Engineer: The target is a DUF6471 domain-containing protein from Pseudomonadota: MVDWYQVAGNVLRAELARQGISYRQLATLLAGIGVSETQRSIANKMSRGSFSFAFFLQCMRALGRMDFRVDLTDIS

The starting antibody Fv is: VH: EVQLVESGGDLVKPGGSLKLSCAASGFTFSSYLMSWVRQTPDKRLEWVATITQDGDDTYYPDSVKGRFTISRDNAKNTLYLQMSSLKSEDSAMYYCARISYSLGRAFGYWGQGTLVTVSA VL: DIVMTQSPSSLTVTAGEKVTMSCTSSQSDERNRYRNNFLTWYQQKPGQPPKVLIYWVSKRASGVPDRFTGSGSGTDFTLTISSVQAEDLAVYYCQNGNLLNPTFGGGTKLELK

Predicted starting complex, target first:
């Protein structure tokens, strides 16, 4: 059975890894767009995978993504 | 109105130390990332330090890392730059700048600067 | 560090002319190219600190006249002034928007005849 919370966390973790951004750095980038988050809160959200879609969008904006696409065909 | 007023610029000898201050007013200082940016005599702009709202994280380019320390006192609405092991290439106008999230994380507000001259 | 290369280093033009200046980012790695989307243009008039002119590549800051246009994508960016006015005498800087290590171009000095 697919753990969709783990899939969500993995999608965001993969983007951070692709850009070489740590959770501490993500907190700083989010602060740069007016979003208050801590390294610890980010880590908890990523571990649970139950973060809001709004949080995901904030992360994409902070990372400079003008658009984003998720490929769901290979979810196991 | 946002105001940033730098002070502490001086003439110093190579290897010397200097501490710059920036008095902030007109905004909630503790809510913003703050930076120092310098302009060298040839008009080149160079970022030198950034500090997070609570002071927990600091960032520096390699050119000043280990020599400069950015800090803040949120109770006094003041940003600091402690400079040590100064070199002639550190001579510049030093600006205090606020990161403005409504302007794409740009340096949205700048002070008038304080002049640092490093000369034998 | 990302090198921002501006061209030309200076321009002398007549009021009313169209001016175009370029900014190129050394950040070509696809993994980090999204950071170029925070590309910022500053205007610095004599005796003043820099002022944000354009952010997010193409968004004009408040109070900036619509004769100023930012454009570009990937690694290549352009600032255009459609009809130069006397008050546009300044040095123009581009900046990568990498909050963790921002870097500036060398500037383009605009002068009027």

How does it sit?

Analyst: All structures and binding effects here are computed, not measured. Numbering runs sequentially along each chain; H: and L: mark heavy and light, and unprefixed residues belong to the target. The heavy loops and CDR-L3 cover the helix from Arg24 to Ile33, while CDR-L1 and CDR-L2 reach Arg18, Gln19 and the stretch from Arg61 to Met66.

Engineer: Take H:D57K with L:Y34R. H:Asp57 forms a salt bridge with Arg24; L:Tyr34 touches Arg18, Gly64 and Arg65, hydrogen-bonding to the last. Better, worse or tie?

Analyst: Far worse in prediction, with no reliable pose. Both replacements put positive charge near arginines, and one removes a salt bridge, but their effects cannot be separated.

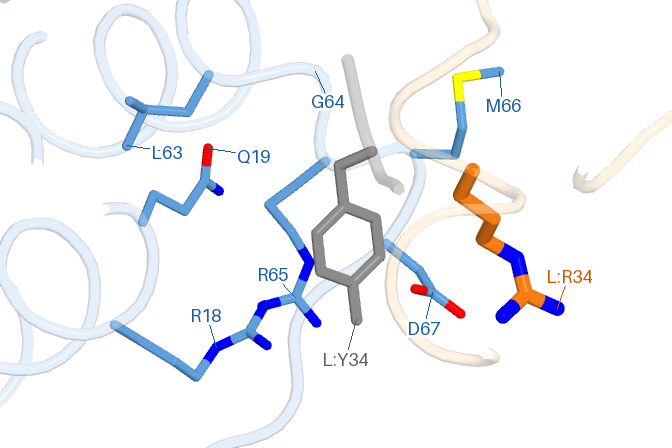
L:Y34R overlaid on the earlier pose near Arg18 and Arg65, with the old side chain gray, the new orange and target residues blue. Only one of the repeated predictions is pictured each time, with dashes for its possible hydrogen bonds; the text follows the consensus of the predictions, so the two can differ.

Engineer: What about H:Q53I with H:Y59T? In CDR-H2, H:Gln53 grazes Ala31, while H:Tyr59 packs against and hydrogen-bonds to Thr28.

Analyst: Unfavourable: predicted binding suffers. The isoleucine still only grazes Ala31, and the threonine makes no lasting contact. It is probably too short to reach Thr28, though neither replacement appears alone.

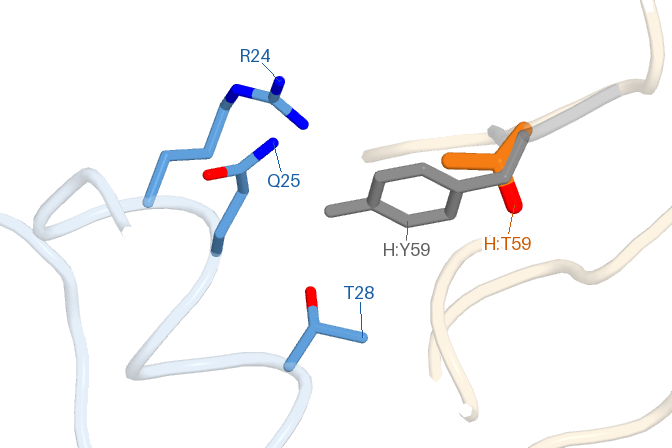
H:Y59T beside Arg24, Gln25 and Thr28.

Engineer: L:Arg31 rests on Arg18, and L:Leu100 on Gln25, Thr28 and Leu29. Claim: L:R31Y with L:L100Q binds better. Agree?

Analyst: Disagree; it is predicted to bind far worse and finds no convincing placement. Polar glutamine may suit the Leu29 surface poorly, but the tyrosine could also be responsible.

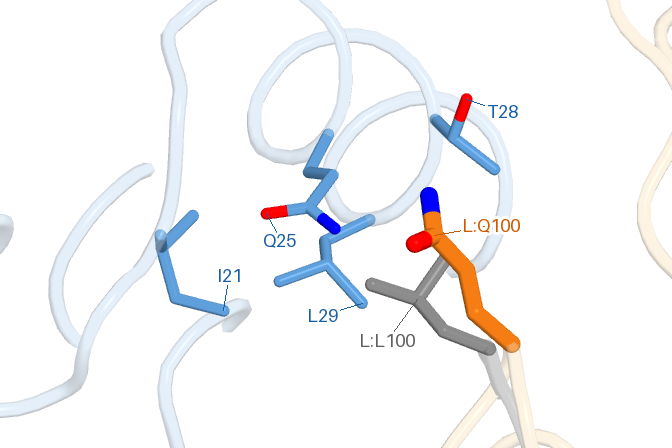
L:L100Q overlaid on the earlier pose near Gln25, Thr28 and Leu29.

Engineer: Does L:Y34K alone improve complementarity where the tyrosine meets Arg18, Gly64 and Arg65?

Analyst: No, predicted binding is about unchanged. Lysine keeps Gly64 and Arg65 contacts despite the like charge, and L:Arg31 picks up Gln19. The aromatic ring seems dispensable.

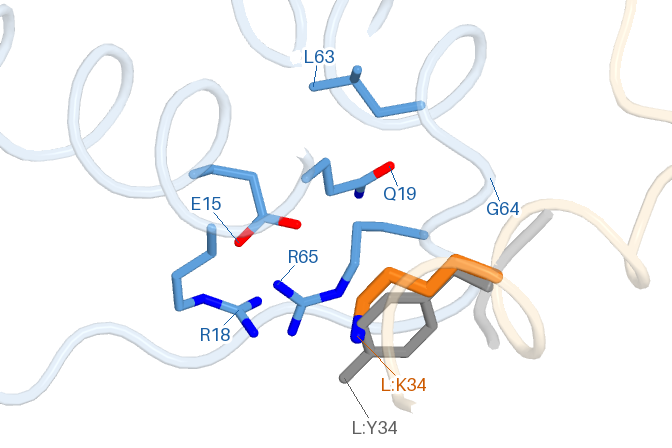
L:Y34K among Arg18, Gly64 and Arg65.

Engineer: In CDR-L3, L:Leu99 lies against Thr28 and Leu29. Is L:L99Y an upgrade?

Analyst: No, it is a large predicted downgrade, leaving the pose uncertain. The bulky ring probably cannot fit so close to the helix.

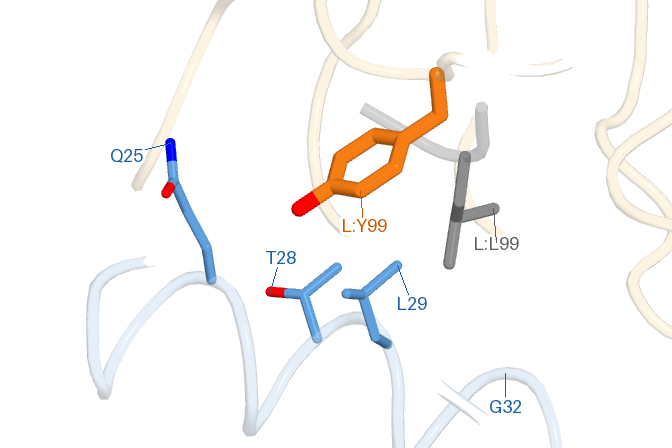
L:L99Y near Thr28, Leu29 and Gly32.

Engineer: How would you tag L:Y34D with L:L100F? They replace the tyrosine by Arg18 and Arg65 and the leucine on Gln25, Thr28 and Leu29.

Analyst: Worse, as modelled. Aspartate pairs with Arg65 and phenylalanine touches Ile21 and Gln25, but the pose shifts: H:Leu33 loses Ala31 and H:Tyr59 loses Thr28. Those losses plausibly outweigh the salt bridge.

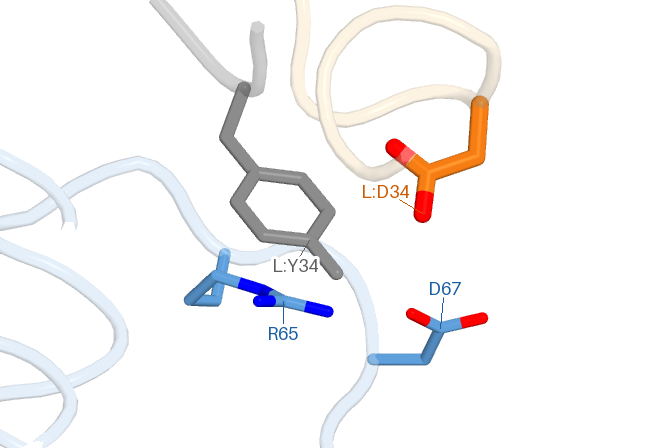
L:Y34D near Arg65 and Asp67, with the old binder overlaid on the new pose.

Engineer: H:Leu33, in CDR-H1, packs against Ala31. What is the effect of H:L33S?

Analyst: Strongly unfavourable for predicted binding, with no dependable pose. Small, polar serine presumably leaves the alanine's methyl group uncovered, suggesting that this modest hydrophobic contact matters greatly.

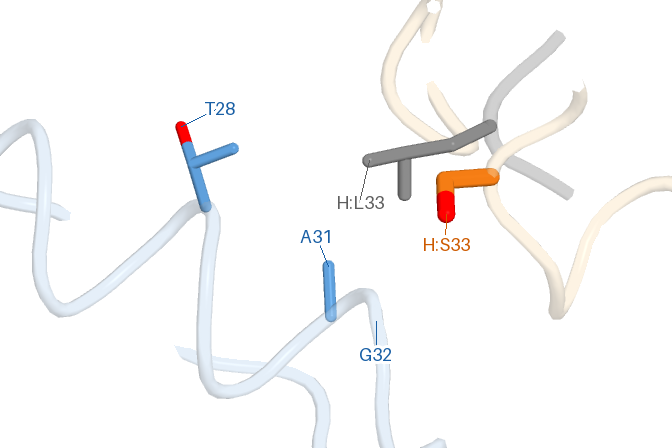
H:L33S near Thr28, Ala31 and Gly32.

Engineer: L:Arg31 touches Arg18, and L:Phe38 covers Ala62 and Gly64. Would you agree that L:R31G with L:F38L beats the working design?

Analyst: No, the prediction is far worse, and the mutant has no settled placement. Glycine may loosen CDR-L1 while leucine removes a flat packing surface; either could be at fault.

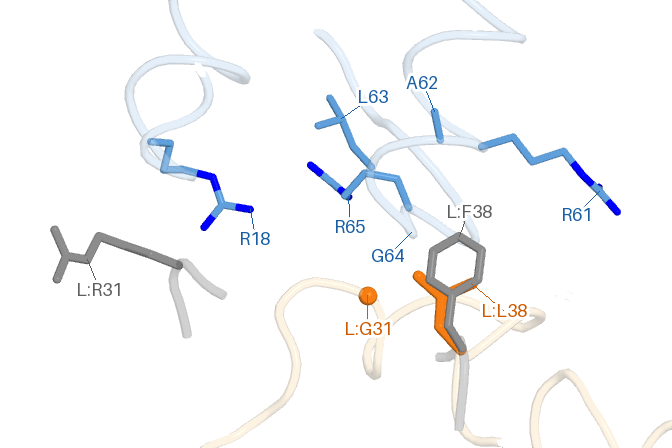
L:F38L and L:R31G overlaid on the earlier pose near Arg18, Ala62 and Gly64.

Engineer: Back to the tyrosine touching Arg18, Gly64 and Arg65. Does L:Y34E improve the fit?

Analyst: Yes, predicted binding improves, and this becomes the working design. Glutamate forms salt bridges with both Arg18 and Arg65 and still packs on Gly64. That apparently outweighs repulsion from nearby Glu15. Its extra length may explain why it reaches two arginines where aspartate, in a shifted pose, reaches one.

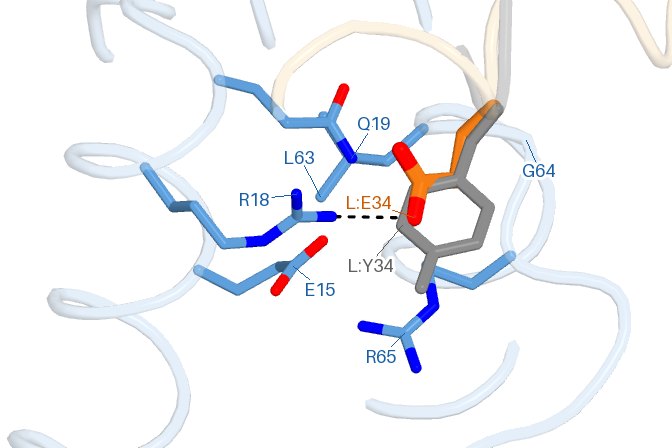
L:Y34E among Glu15, Arg18 and Arg65.

Engineer: Is H:T52I with L:F38V an upgrade on that? H:Thr52 brushes Thr28, and L:Phe38 sits on Ala62 and Gly64.

Analyst: No, a predicted downgrade. The isoleucine still only brushes Thr28, and valine hardly reaches Gly64. H:Arg105 gains Ile33 and L:Trp56 gains Gly64, but L:Leu100 loses Leu29. Removing the ring is the likelier cost, though the pair leaves that open.

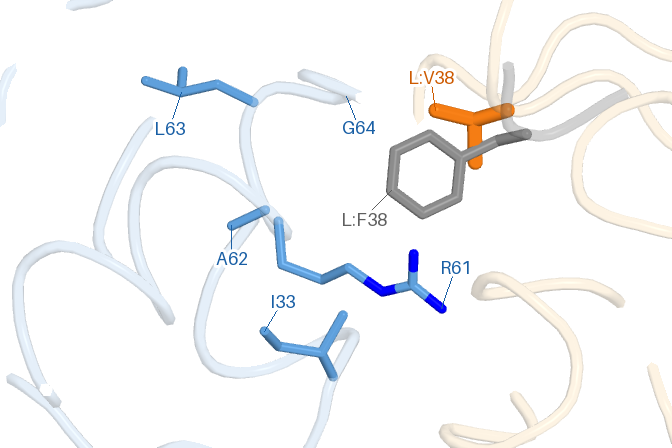
L:F38V near Ala62, Leu63 and Gly64.

Engineer: In CDR-H3, H:Tyr101 packs on Ile33 and Gly34; H:Arg105 touches Gly32 and hydrogen-bonds to the Ala62 backbone. Better, worse or tie for H:Y101H with H:R105G?

Analyst: Better in prediction, so both carry forward. Histidine keeps the tyrosine's contacts, while glycine only skims Gly32. L:Phe38 trades Ala62 for Leu63, L:Trp56 gains Gly64, L:Val57 gains Met66, and L:Leu99 loses Thr28. Removing bulk may let the light chain settle differently, but neither replacement can take sole credit.

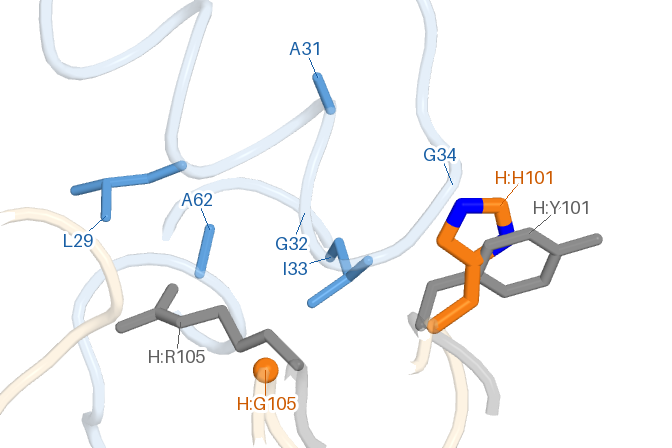
H:Y101H and H:R105G near Gly32, Ile33, Gly34 and Ala62.

Engineer: L:Leu99 now touches Leu29 and Gly32, and L:Leu100 still meets Gln25, Thr28 and Leu29. How does L:L99T with L:L100Y affect binding?

Analyst: Predicted binding suffers badly, and no trustworthy pose emerges. Threonine offers less nonpolar surface and tyrosine demands more room, so both could disturb the packing around Leu29.

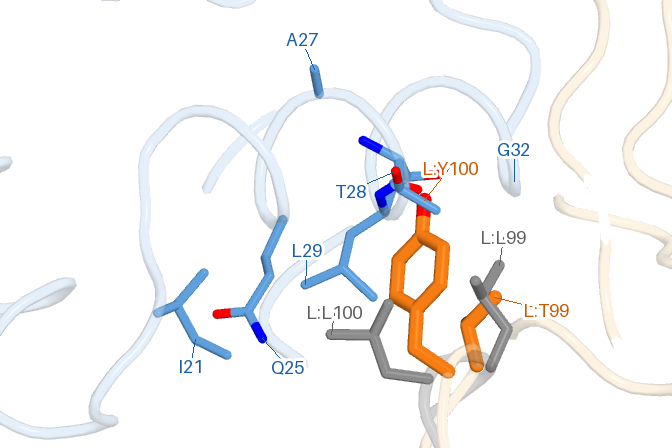
L:L100Y and L:L99T overlaid on the earlier pose near Gln25, Thr28 and Leu29.

Engineer: H:Gly104 has no stable contact, and L:Leu99 lies on Leu29 and Gly32. Claim: H:G104L with L:L99I binds better.

Analyst: Agreed, it is predicted to, and both join the working design. H:Leu104 reaches Ile33 and Arg61, while L:Ile99 packs on Thr28 and Leu29. H:Ile99 gains Gly32, though L:Trp56 loses Arg61. Added hydrophobic packing is a plausible reason, with each replacement's share unknown.

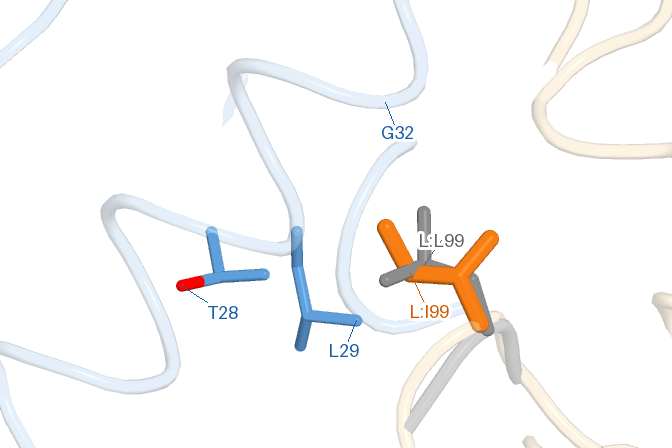
L:L99I beside Thr28, Leu29 and Gly32.

Engineer: L:Phe38 now rests on Leu63 and Gly64. Does L:F38T improve complementarity?

Analyst: No, modelled binding worsens. Threonine scarcely meets Gly64, H:Ile99 loses Gly32, and L:Asn98 loses Leu29. This isolates the position: the broad ring probably covers the target's backbone as smaller side chains cannot, consistent with the leucine and valine mutants.

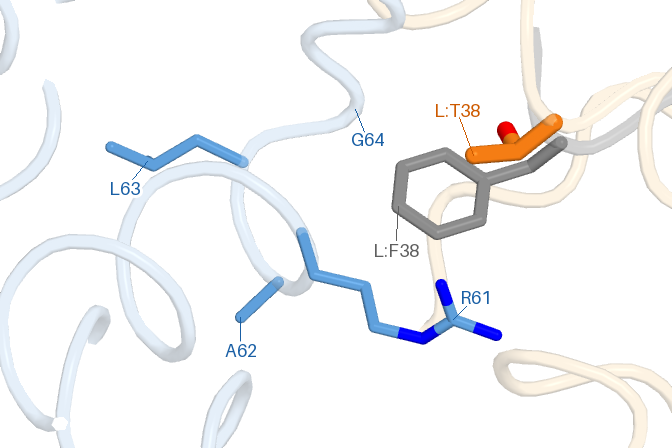
L:F38T near Ala62, Leu63 and Gly64.

Engineer: Is L:L100F alone an upgrade over the leucine on Gln25, Thr28 and Leu29?

Analyst: No, it is a steep predicted downgrade. Phenylalanine keeps those partners and adds Ile21, while L:Asn98 loses Leu29. The contacts do not explain so large a drop, although the ring may crowd the site.

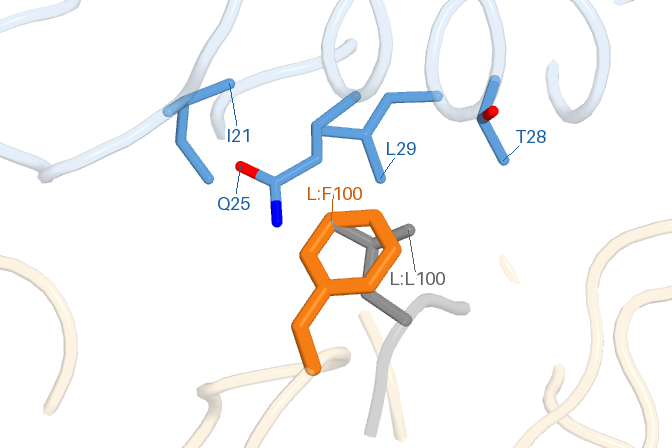
L:L100F among Ile21, Gln25, Thr28 and Leu29.

Engineer: Which design comes out best overall?

Analyst: The one carrying H:Y101H, H:G104L, H:R105G, L:Y34E and L:L99I. It has a confidently modelled interface and is predicted to bind far better than the start: VH: EVQLVESGGDLVKPGGSLKLSCAASGFTFSSYLMSWVRQTPDKRLEWVATITQDGDDTYYPDSVKGRFTISRDNAKNTLYLQMSSLKSEDSAMYYCARISHSLLGAFGYWGQGTLVTVSA VL: DIVMTQSPSSLTVTAGEKVTMSCTSSQSDERNRERNNFLTWYQQKPGQPPKVLIYWVSKRASGVPDRFTGSGSGTDFTLTISSVQAEDLAVYYCQNGNILNPTFGGGTKLELK

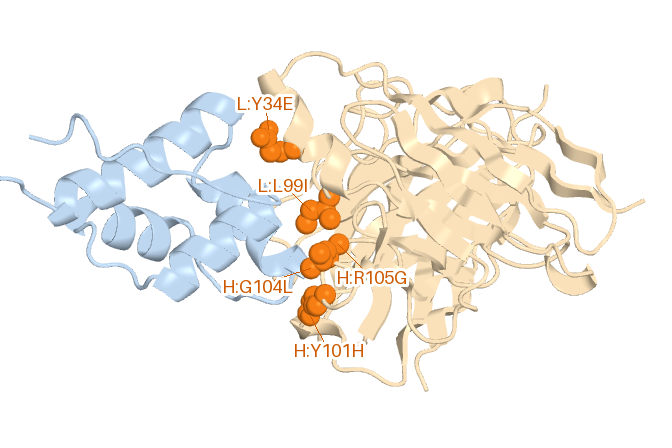
The final complex, with the target pale blue, the binder pale orange and side chains that differ from the start as orange spheres.

Engineer: So what does this target want from a binder?

Analyst: The predictions favor aliphatic side chains along its helix: H:Leu33 on Ala31, L:Ile99 and L:Leu100 on Thr28 and Leu29, and H:Leu104 on Ile33. They favor glutamate at L:34, between Arg18 and Arg65, and a phenylalanine ring at L:38, over Leu63 and Gly64. H:Asp57 on Arg24 and H:Tyr59 on Thr28 look worth keeping, though that evidence comes from paired replacements, as does the support for H:His101, H:Gly105, H:Leu104 and L:Ile99. They disfavor aromatic rings at L:99 or L:100, and small polar side chains at H:33 or L:38.